Biochemist: The target is a rhodanese domain-containing protein from Paracoccus: MRFVAHMAVLALVSLQPQPLAAEDLFDAGSGLRIAAYRAPVPGSVPGGRVIGADDLARIAAEGALLLDVLPAPGHMTRPDGSWIMPERHQTIAGAVWLPETGRGDIAPDIADYLDQSLALCTGGKRAHPIAVFCRSDCWMSWNAVQRIAGLGYDNLYWFPGGIEEWQDLGRPMQTAIPLPVGAAACR

The starting design is a 68-residue minibinder: QEERNQLAFYRALERRLGDEYTPEELEEIARNFLAAASKRGRNFSSEEYERRVAQRSDGSLDLDWWWQ

Here is the predicted structure of the unmutated complex.
């Protein structure tokens, strides 16, 4: 490292391009994550409380709605509202899977799907406890908590440990089956 | 080359989901996944696809890297 002279040349470089700003990772209007969804997540979420696996198990036993928001790349929906997709995953036992609802930018039909599914699964009660998760280090559940808070739900939990933490602890799992678009029952 | 990739992906889906979906639905799933991957700028060669399918001992697909 030839270095004092190289330090002077590096100062010339610093007069050049601005560093890339965070707007490549976040939507400026909503503040939601739109890229690099598996990067390390923060320690908090606006509109929700962070919980670990023990608290998740407790509130689940008390009747909390557990929401899996893992995406379904390559999905389609049938005319009856059922989902078809290239991969099914294992999820936390008792969870309802709402695919695609944790992306930073969602189409109007996914926004309607989320709104209608929440109303169905909470009985329309905005204070019904809801815990949101996806994988470990998965920004989509962080997005979904904020989006759900924006719909007026005020008893929200975020489980950032996600599916992997639950599975690593040997806790109950199930095959994830997505709630149909326009479902008549929350199952 | 694109047709070869679609056929390889279709066959992987058929092995895992053929009892659940019709052949027409499996073709649509394969097409939509490849279109989504291309829209995100992911190169989806038949060799890369076969390598990812072959890595999973239970025959499931490793799709996480497509949306990272």
């Amino acid at each position: 490292m030839r270095f004092v002279a190289h330090m002077a040349v590096l100062a010339l470089v610093s007069l050049q391009p601005q560093p890339l700003a965070a707007e490549d990772l976040f939507d400026a209007g909503s503040g939601l994550r739109i890229a690099a969804y598996r990067a390390p997540v923060p320690g908090s979420v606006p509109g929700g409380r962070v919980i670990g696996a023990d608290d998740l198990a407790r509130i689940a036993a008390e009747g909390a709605l557990l929401l899996d928001v893992l995406p379904a790349p390559g999905h389609m929906t049938r005319p009856d509202g059922s989902w078809i997709m290239p991969e099914r995953h294992q999820t936390i036992a008792g969870a309802v899977w709402l695919p695609e609802t944790g992306r930073g930018d969602i189409a109007p039909d996914i926004a309607d799907y989320l709104d209608q599914s929440l109303a169905l699964c909470t009985g329309g009660k905005r204070a019904h406890p809801i815990a949101v998760f996806c994988r470990s280090d998965c920004w989509m559940s962080w997005n979904a908590v904020q989006r759900i808070a924006g719909l007026g739900y005020d008893n929200l939990y975020w489980f950032p440990g996600g599916i992997e933490e639950w599975q690593d602890l040997g806790r109950p799992m199930q095959t994830a089956i997505p709630l149909p678009v326009g479902a008549a029952a929350c199952r | 080359q694109e047709e070869r990739n679609q056929l390889a992906f279709y066959r992987a889906l058929e092995r895992r989901l053929g009892d659940e979906y019709t052949p027409e639905e499996l073709e649509e799933i394969a097409r939509n996944f490849l279109a989504a991957a291309s829209k995100r700028g992911r190169n989806f060669s038949s060799e890369e696809y076969e390598r990812r399918v072959a890595q999973r001992s239970d025959g499931s697909l490793d799709l996480d890297w497509w949306w990272q």

Where do they meet?

Structural biologist: Mostly on target loops, including Pro71 to His75 and Met85 to His89, with Arg78 and Ile84 on strands. Every structure and binding effect here is computed rather than measured.

Biochemist: Each design substitutes binder residues in the incumbent, the best so far. True or false: Leu17 to Pro with Glu25 to Arg weakens binding.

Structural biologist: True, predicted binding is far weaker, with no reliable pose. Leu17 rests on target Pro86, and Glu25 pairs with target Arg78. Proline may disrupt helix 1, and arginine may repel Arg78.

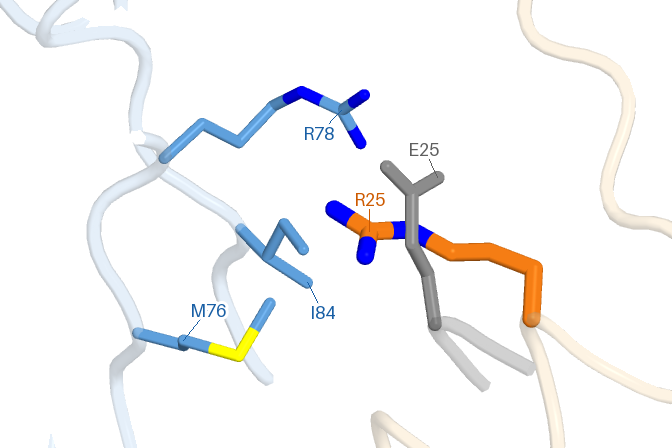
Glu25 to Arg near target Met76, Arg78 and Ile84, with the old side chain gray, the new orange and the target blue. Throughout, dashed lines are the polar contacts of just the one model drawn; the text counts only contacts that most of the models share.

Biochemist: Does Ser60 to His with Leu63 to Glu improve binding?

Structural biologist: No, a predicted regression, with uncertain placement. In the binder's terminal loop, Ser60 grazes target Glu87, while Leu63 lies against target Pro86 and Glu87. Another carboxylate there could be repelled.

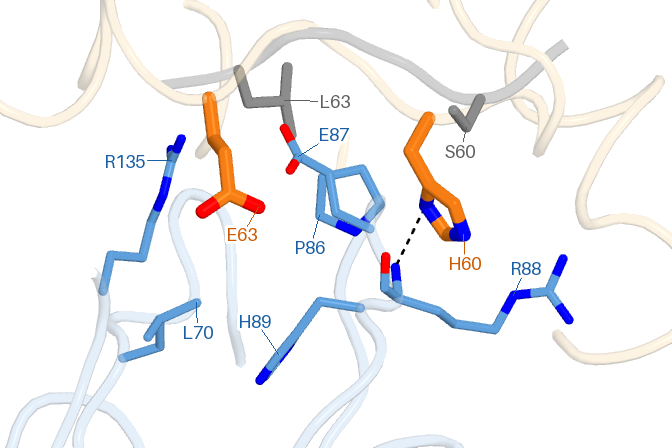
Ser60 to His and Leu63 to Glu near target Pro86, Glu87 and Arg88.

Biochemist: Would you expect Tyr21 to Phe to destabilise the complex?

Structural biologist: Yes, it is likely destabilised, and no dependable pose emerges. This loop tyrosine touches target Arg78 and Ile84 and hydrogen-bonds to Arg88. Phenylalanine lacks the hydroxyl, which may matter in this background.

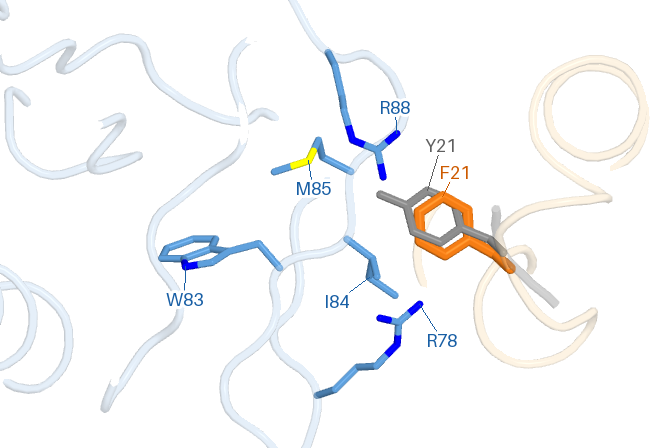
Tyr21 to Phe near target Arg78, Ile84 and Arg88.

Biochemist: True or false: Phe33 to Leu with Ser46 to Ala weakens binding.

Structural biologist: False, predicted binding is roughly equal. Position 33, in helix 2, trades target Pro73 and Gly74 for Pro86, while binder Leu63 moves onto Pro73, perhaps compensating. Position 46 stays off the interface. The starting design remains the incumbent.

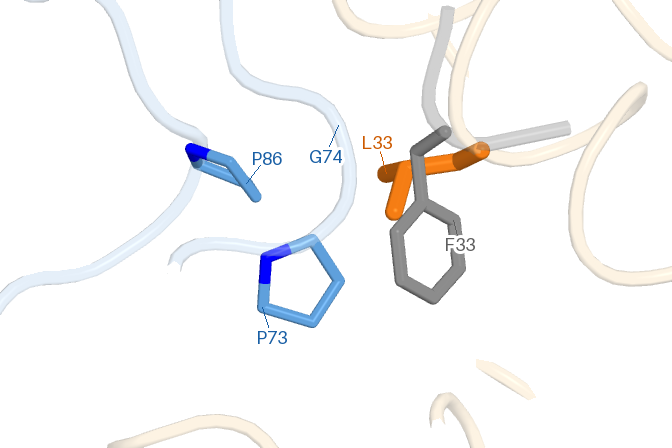
Phe33 to Leu near target Pro73, Gly74 and Pro86.

Biochemist: Is Arg16 to His with Ile29 to Gln an improvement?

Structural biologist: No, it is predicted to be worse, with no trustworthy pose. Arg16 hydrogen-bonds to the target's Pro86 backbone, and Ile29 covers target Ile84, Met85 and Pro86. Polar glutamine probably suits that greasy patch poorly, though either substitution could be responsible.

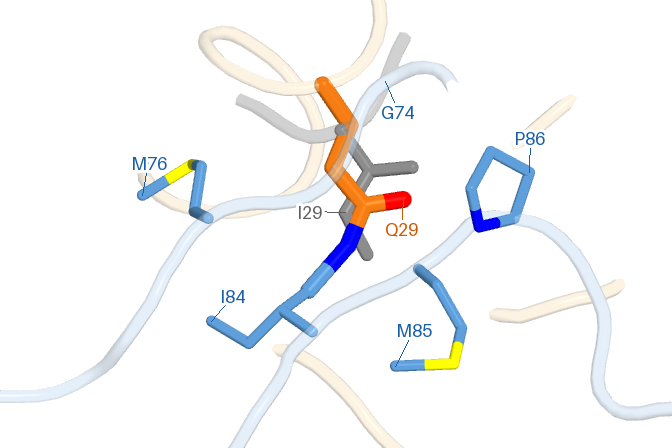
Ile29 to Gln near target Ile84, Met85 and Pro86.

Biochemist: Would Gln68 to Met destabilise the complex?

Structural biologist: No, stability likely stays the same, so the incumbent stands. The binder's last residue gives up target Arg38 and merely brushes Ala36, suggesting that its packing matters little here.

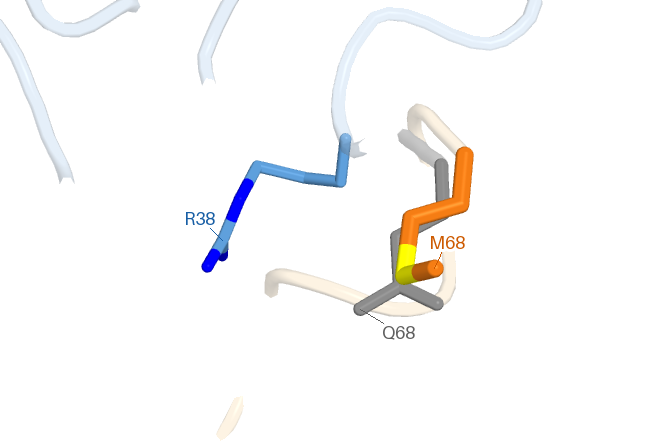
Gln68 to Met near target Arg38.

Biochemist: True or false: Glu25 to Arg alone weakens binding.

Structural biologist: True, predicted binding is far weaker, and the pose is unresolved. Reversing this helix 2 charge presumably turns the salt bridge with target Arg78 into repulsion. That could account for the first design's result even without its proline.

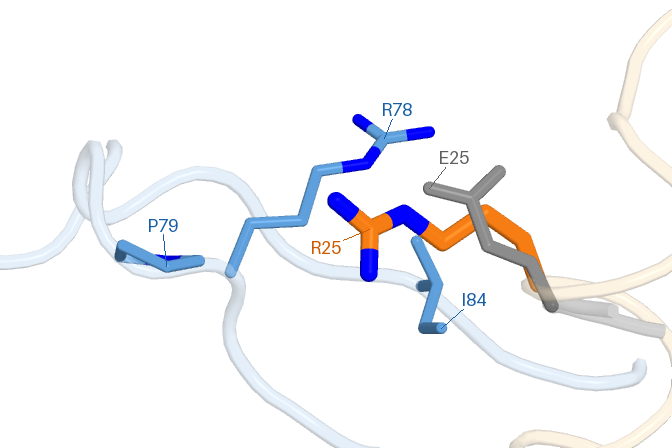
Glu25 to Arg, overlaid on the earlier pose, near target Arg78 and Ile84.

Biochemist: Does Leu13 to His with Arg16 to Gln improve binding?

Structural biologist: No, a predicted regression, without a credible pose. Both helix 1 residues meet target Pro86, leucine through nonpolar contact and arginine through a hydrogen bond to its backbone. Losing either might be the cause.

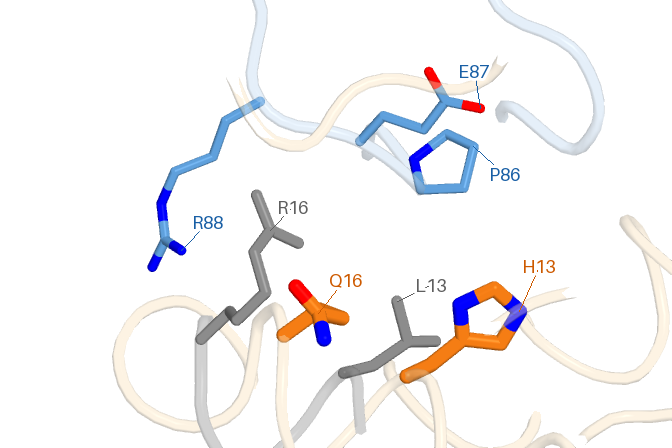
Leu13 to His and Arg16 to Gln near target Pro86, Glu87 and Arg88.

Biochemist: Would you expect Tyr21 to Phe with Phe33 to Leu to destabilise the complex?

Structural biologist: No, it is likely greatly stabilised, and this becomes the incumbent. Phe21 leaves target Arg78 and Arg88 and lies on Ile84 and Pro86, while Leu33 keeps Pro73 and Gly74. Binder Leu63 gains target Pro73, binder Trp67 gains Leu70, and several helix 1 contacts with Pro86 disappear. Neither substitution helped earlier, so I infer that together they permit a different nonpolar fit.

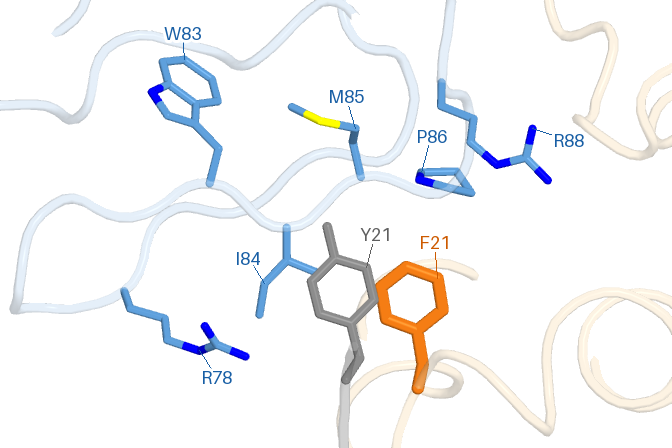
Tyr21 to Phe near target Arg78, Ile84, Pro86 and Arg88.

Biochemist: True or false: Glu25 to Arg with Arg56 to Tyr weakens binding.

Structural biologist: True, predicted binding falls sharply, with no convincing pose. Both residues formed salt bridges, Glu25 with target Arg78 and Arg56 with target Glu87. The charge reversal was very costly alone, so tyrosine's effect is unknown.

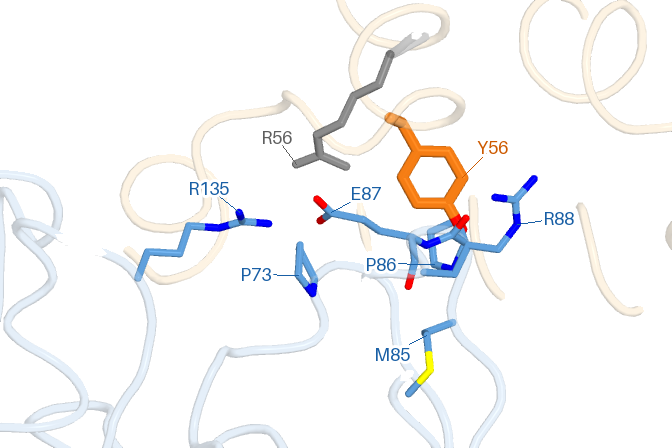
Arg56 to Tyr, overlaid on the earlier pose, near target Glu87 and Arg135.

Biochemist: Does Arg56 to Lys improve binding?

Structural biologist: Yes, a predicted improvement, and it is carried forward. Lysine keeps the bridge to target Glu87, no longer crowds the positive Arg135, and hydrogen-bonds to the Arg88 backbone. The binder's loop seems to settle around it: Asp58 pairs with target Arg88, Ser60 bonds to that residue's backbone, and Leu61 bonds backbone to backbone with target Pro86.

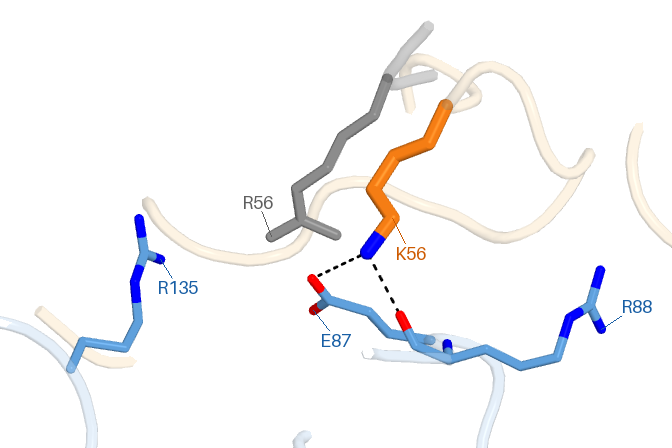
Arg56 to Lys near target Glu87, Arg88 and Arg135.

Biochemist: Would Glu20 to Asp with Leu61 to Trp destabilise the complex?

Structural biologist: Yes, likely by a large margin. Aspartate, perhaps too short, loses the salt bridge to target Arg88. Bulky Trp61 spreads over target Pro86 and Glu87, trading its backbone bond with Pro86 for one to Glu87. Binder Lys56 and Asp58 also release Arg88.

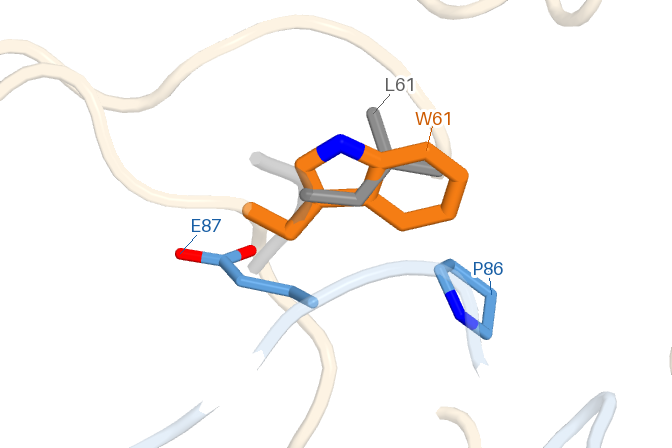
Leu61 to Trp, with the old binder overlaid on the new pose, near target Pro86 and Glu87.

Biochemist: True or false: Ala36 to Glu with Tyr49 to Leu weakens binding.

Structural biologist: False, it is predicted to bind more tightly and becomes the incumbent. Binder Ala36 made no lasting contact, whereas glutamate reaches from helix 2 to pair with target Arg103, despite nearby Glu100. Position 49, in helix 3, stays clear of the target. The bridge is a plausible cause, but neither substitution is tested alone.

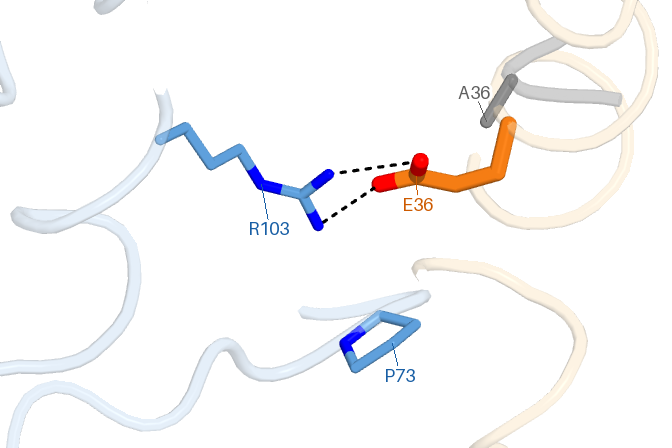
Ala36 to Glu near target Pro73 and Arg103.

Biochemist: Is Lys39 to Arg with Leu61 to Val an improvement?

Structural biologist: No, a predicted regression. Position 39 withdraws from the like-charged target Arg103, and valine keeps leucine's contacts with target Pro86, so neither explains it directly. Binder Phe21 and Leu63 lose Pro86, however, and Asp58 loses its bridge to target Arg88.

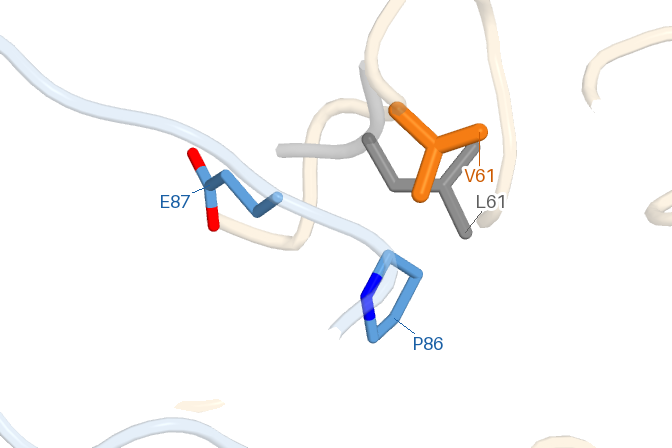
Leu61 to Val near target Pro86 and Glu87.

Biochemist: Would you expect Ile29 to Met with Leu63 to Thr to destabilise the complex?

Structural biologist: Yes, severely in the predictions. Methionine extends beyond target Pro86 to Gly74, Ile84 and Met85, but the smaller, polar threonine loses Pro73 and Pro86, retaining only Glu87. Binder Lys56 also loses its salt bridge. The wider reach at 29 apparently cannot offset those losses.

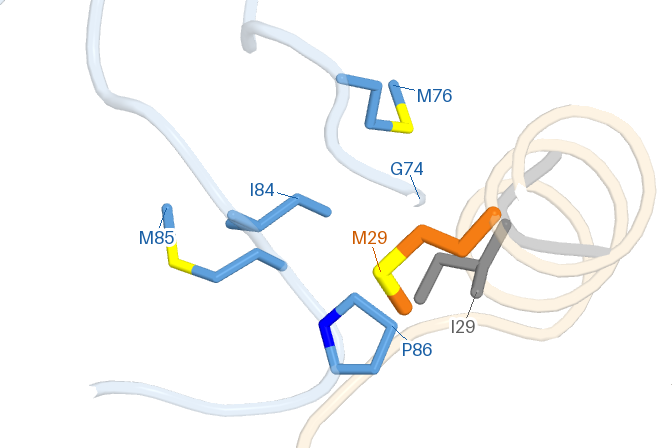
Ile29 to Met near target Gly74, Ile84, Met85 and Pro86.

Biochemist: True or false: Asp62 to Lys weakens binding.

Structural biologist: False, predicted binding is roughly equal, and the incumbent stays. Lysine removes a like charge beside target Glu87 but hardly engages it, while binder Asp64 loses its bridge to target Arg38. These effects may cancel.

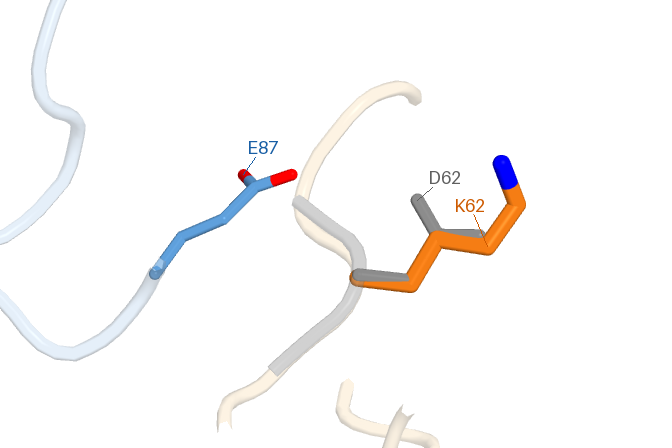
Asp62 to Lys near target Glu87.

Biochemist: Does Ser60 to Leu with Gln68 to Met improve binding?

Structural biologist: No, a large predicted regression. Leucine lies against target Pro86 and Arg88 but cannot make serine's hydrogen bond, and binder Asp58 lets go of Arg88. Met68 keeps target Tyr37 and Arg38 but loses a backbone bond to Ala36. It was neutral in an earlier background, so I suspect Leu60.

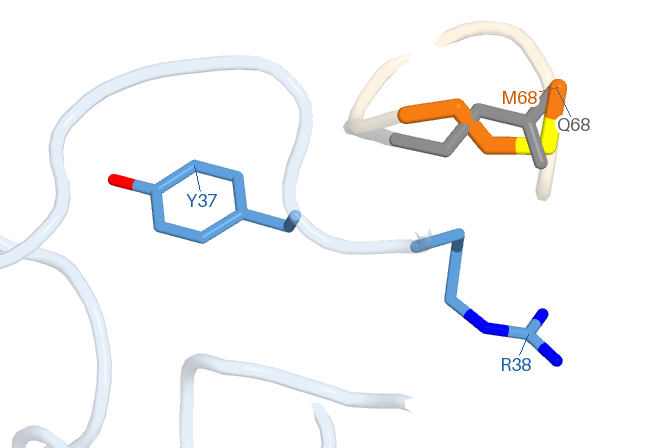
Gln68 to Met near target Tyr37 and Arg38.

Biochemist: Which design is best overall?

Structural biologist: The one combining Tyr21 to Phe, Phe33 to Leu, Ala36 to Glu, Tyr49 to Leu and Arg56 to Lys. It is predicted to bind far better than the start, with a confidently modelled interface: QEERNQLAFYRALERRLGDEFTPEELEEIARNLLAEASKRGRNFSSEELERRVAQKSDGSLDLDWWWQ

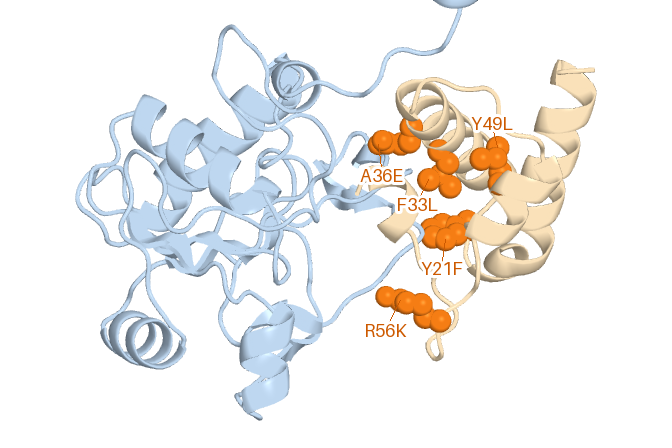
The final complex, with the target pale blue, the binder pale orange and the substituted side chains as orange spheres.

Biochemist: What does this target want from a binder?

Structural biologist: The predictions favor nonpolar cover for target Pro73, Ile84 and Pro86, from binder Phe21 and Leu33 as a pair, plus Ile29, Leu61 and Leu63. Binder Trp67 lies against target Tyr37, Pro71, Cys138 and Met140, though no substitution tests it.

Around that core, they favor acids facing target arginines: Glu25 for Arg78 most clearly, then Glu20 and Asp58 for Arg88, Asp64 for Arg38 and Arg135, and probably Glu36 for Arg103. Binder Lys56 and a small, polar Ser60 suit target Glu87 and the Arg88 backbone.

Above all, they disfavor arginine at binder position 25. On the weaker evidence of paired substitutions, they also disfavor shortening Glu20, enlarging Ser60, resizing Leu61 and placing polar residues at 29 or 63.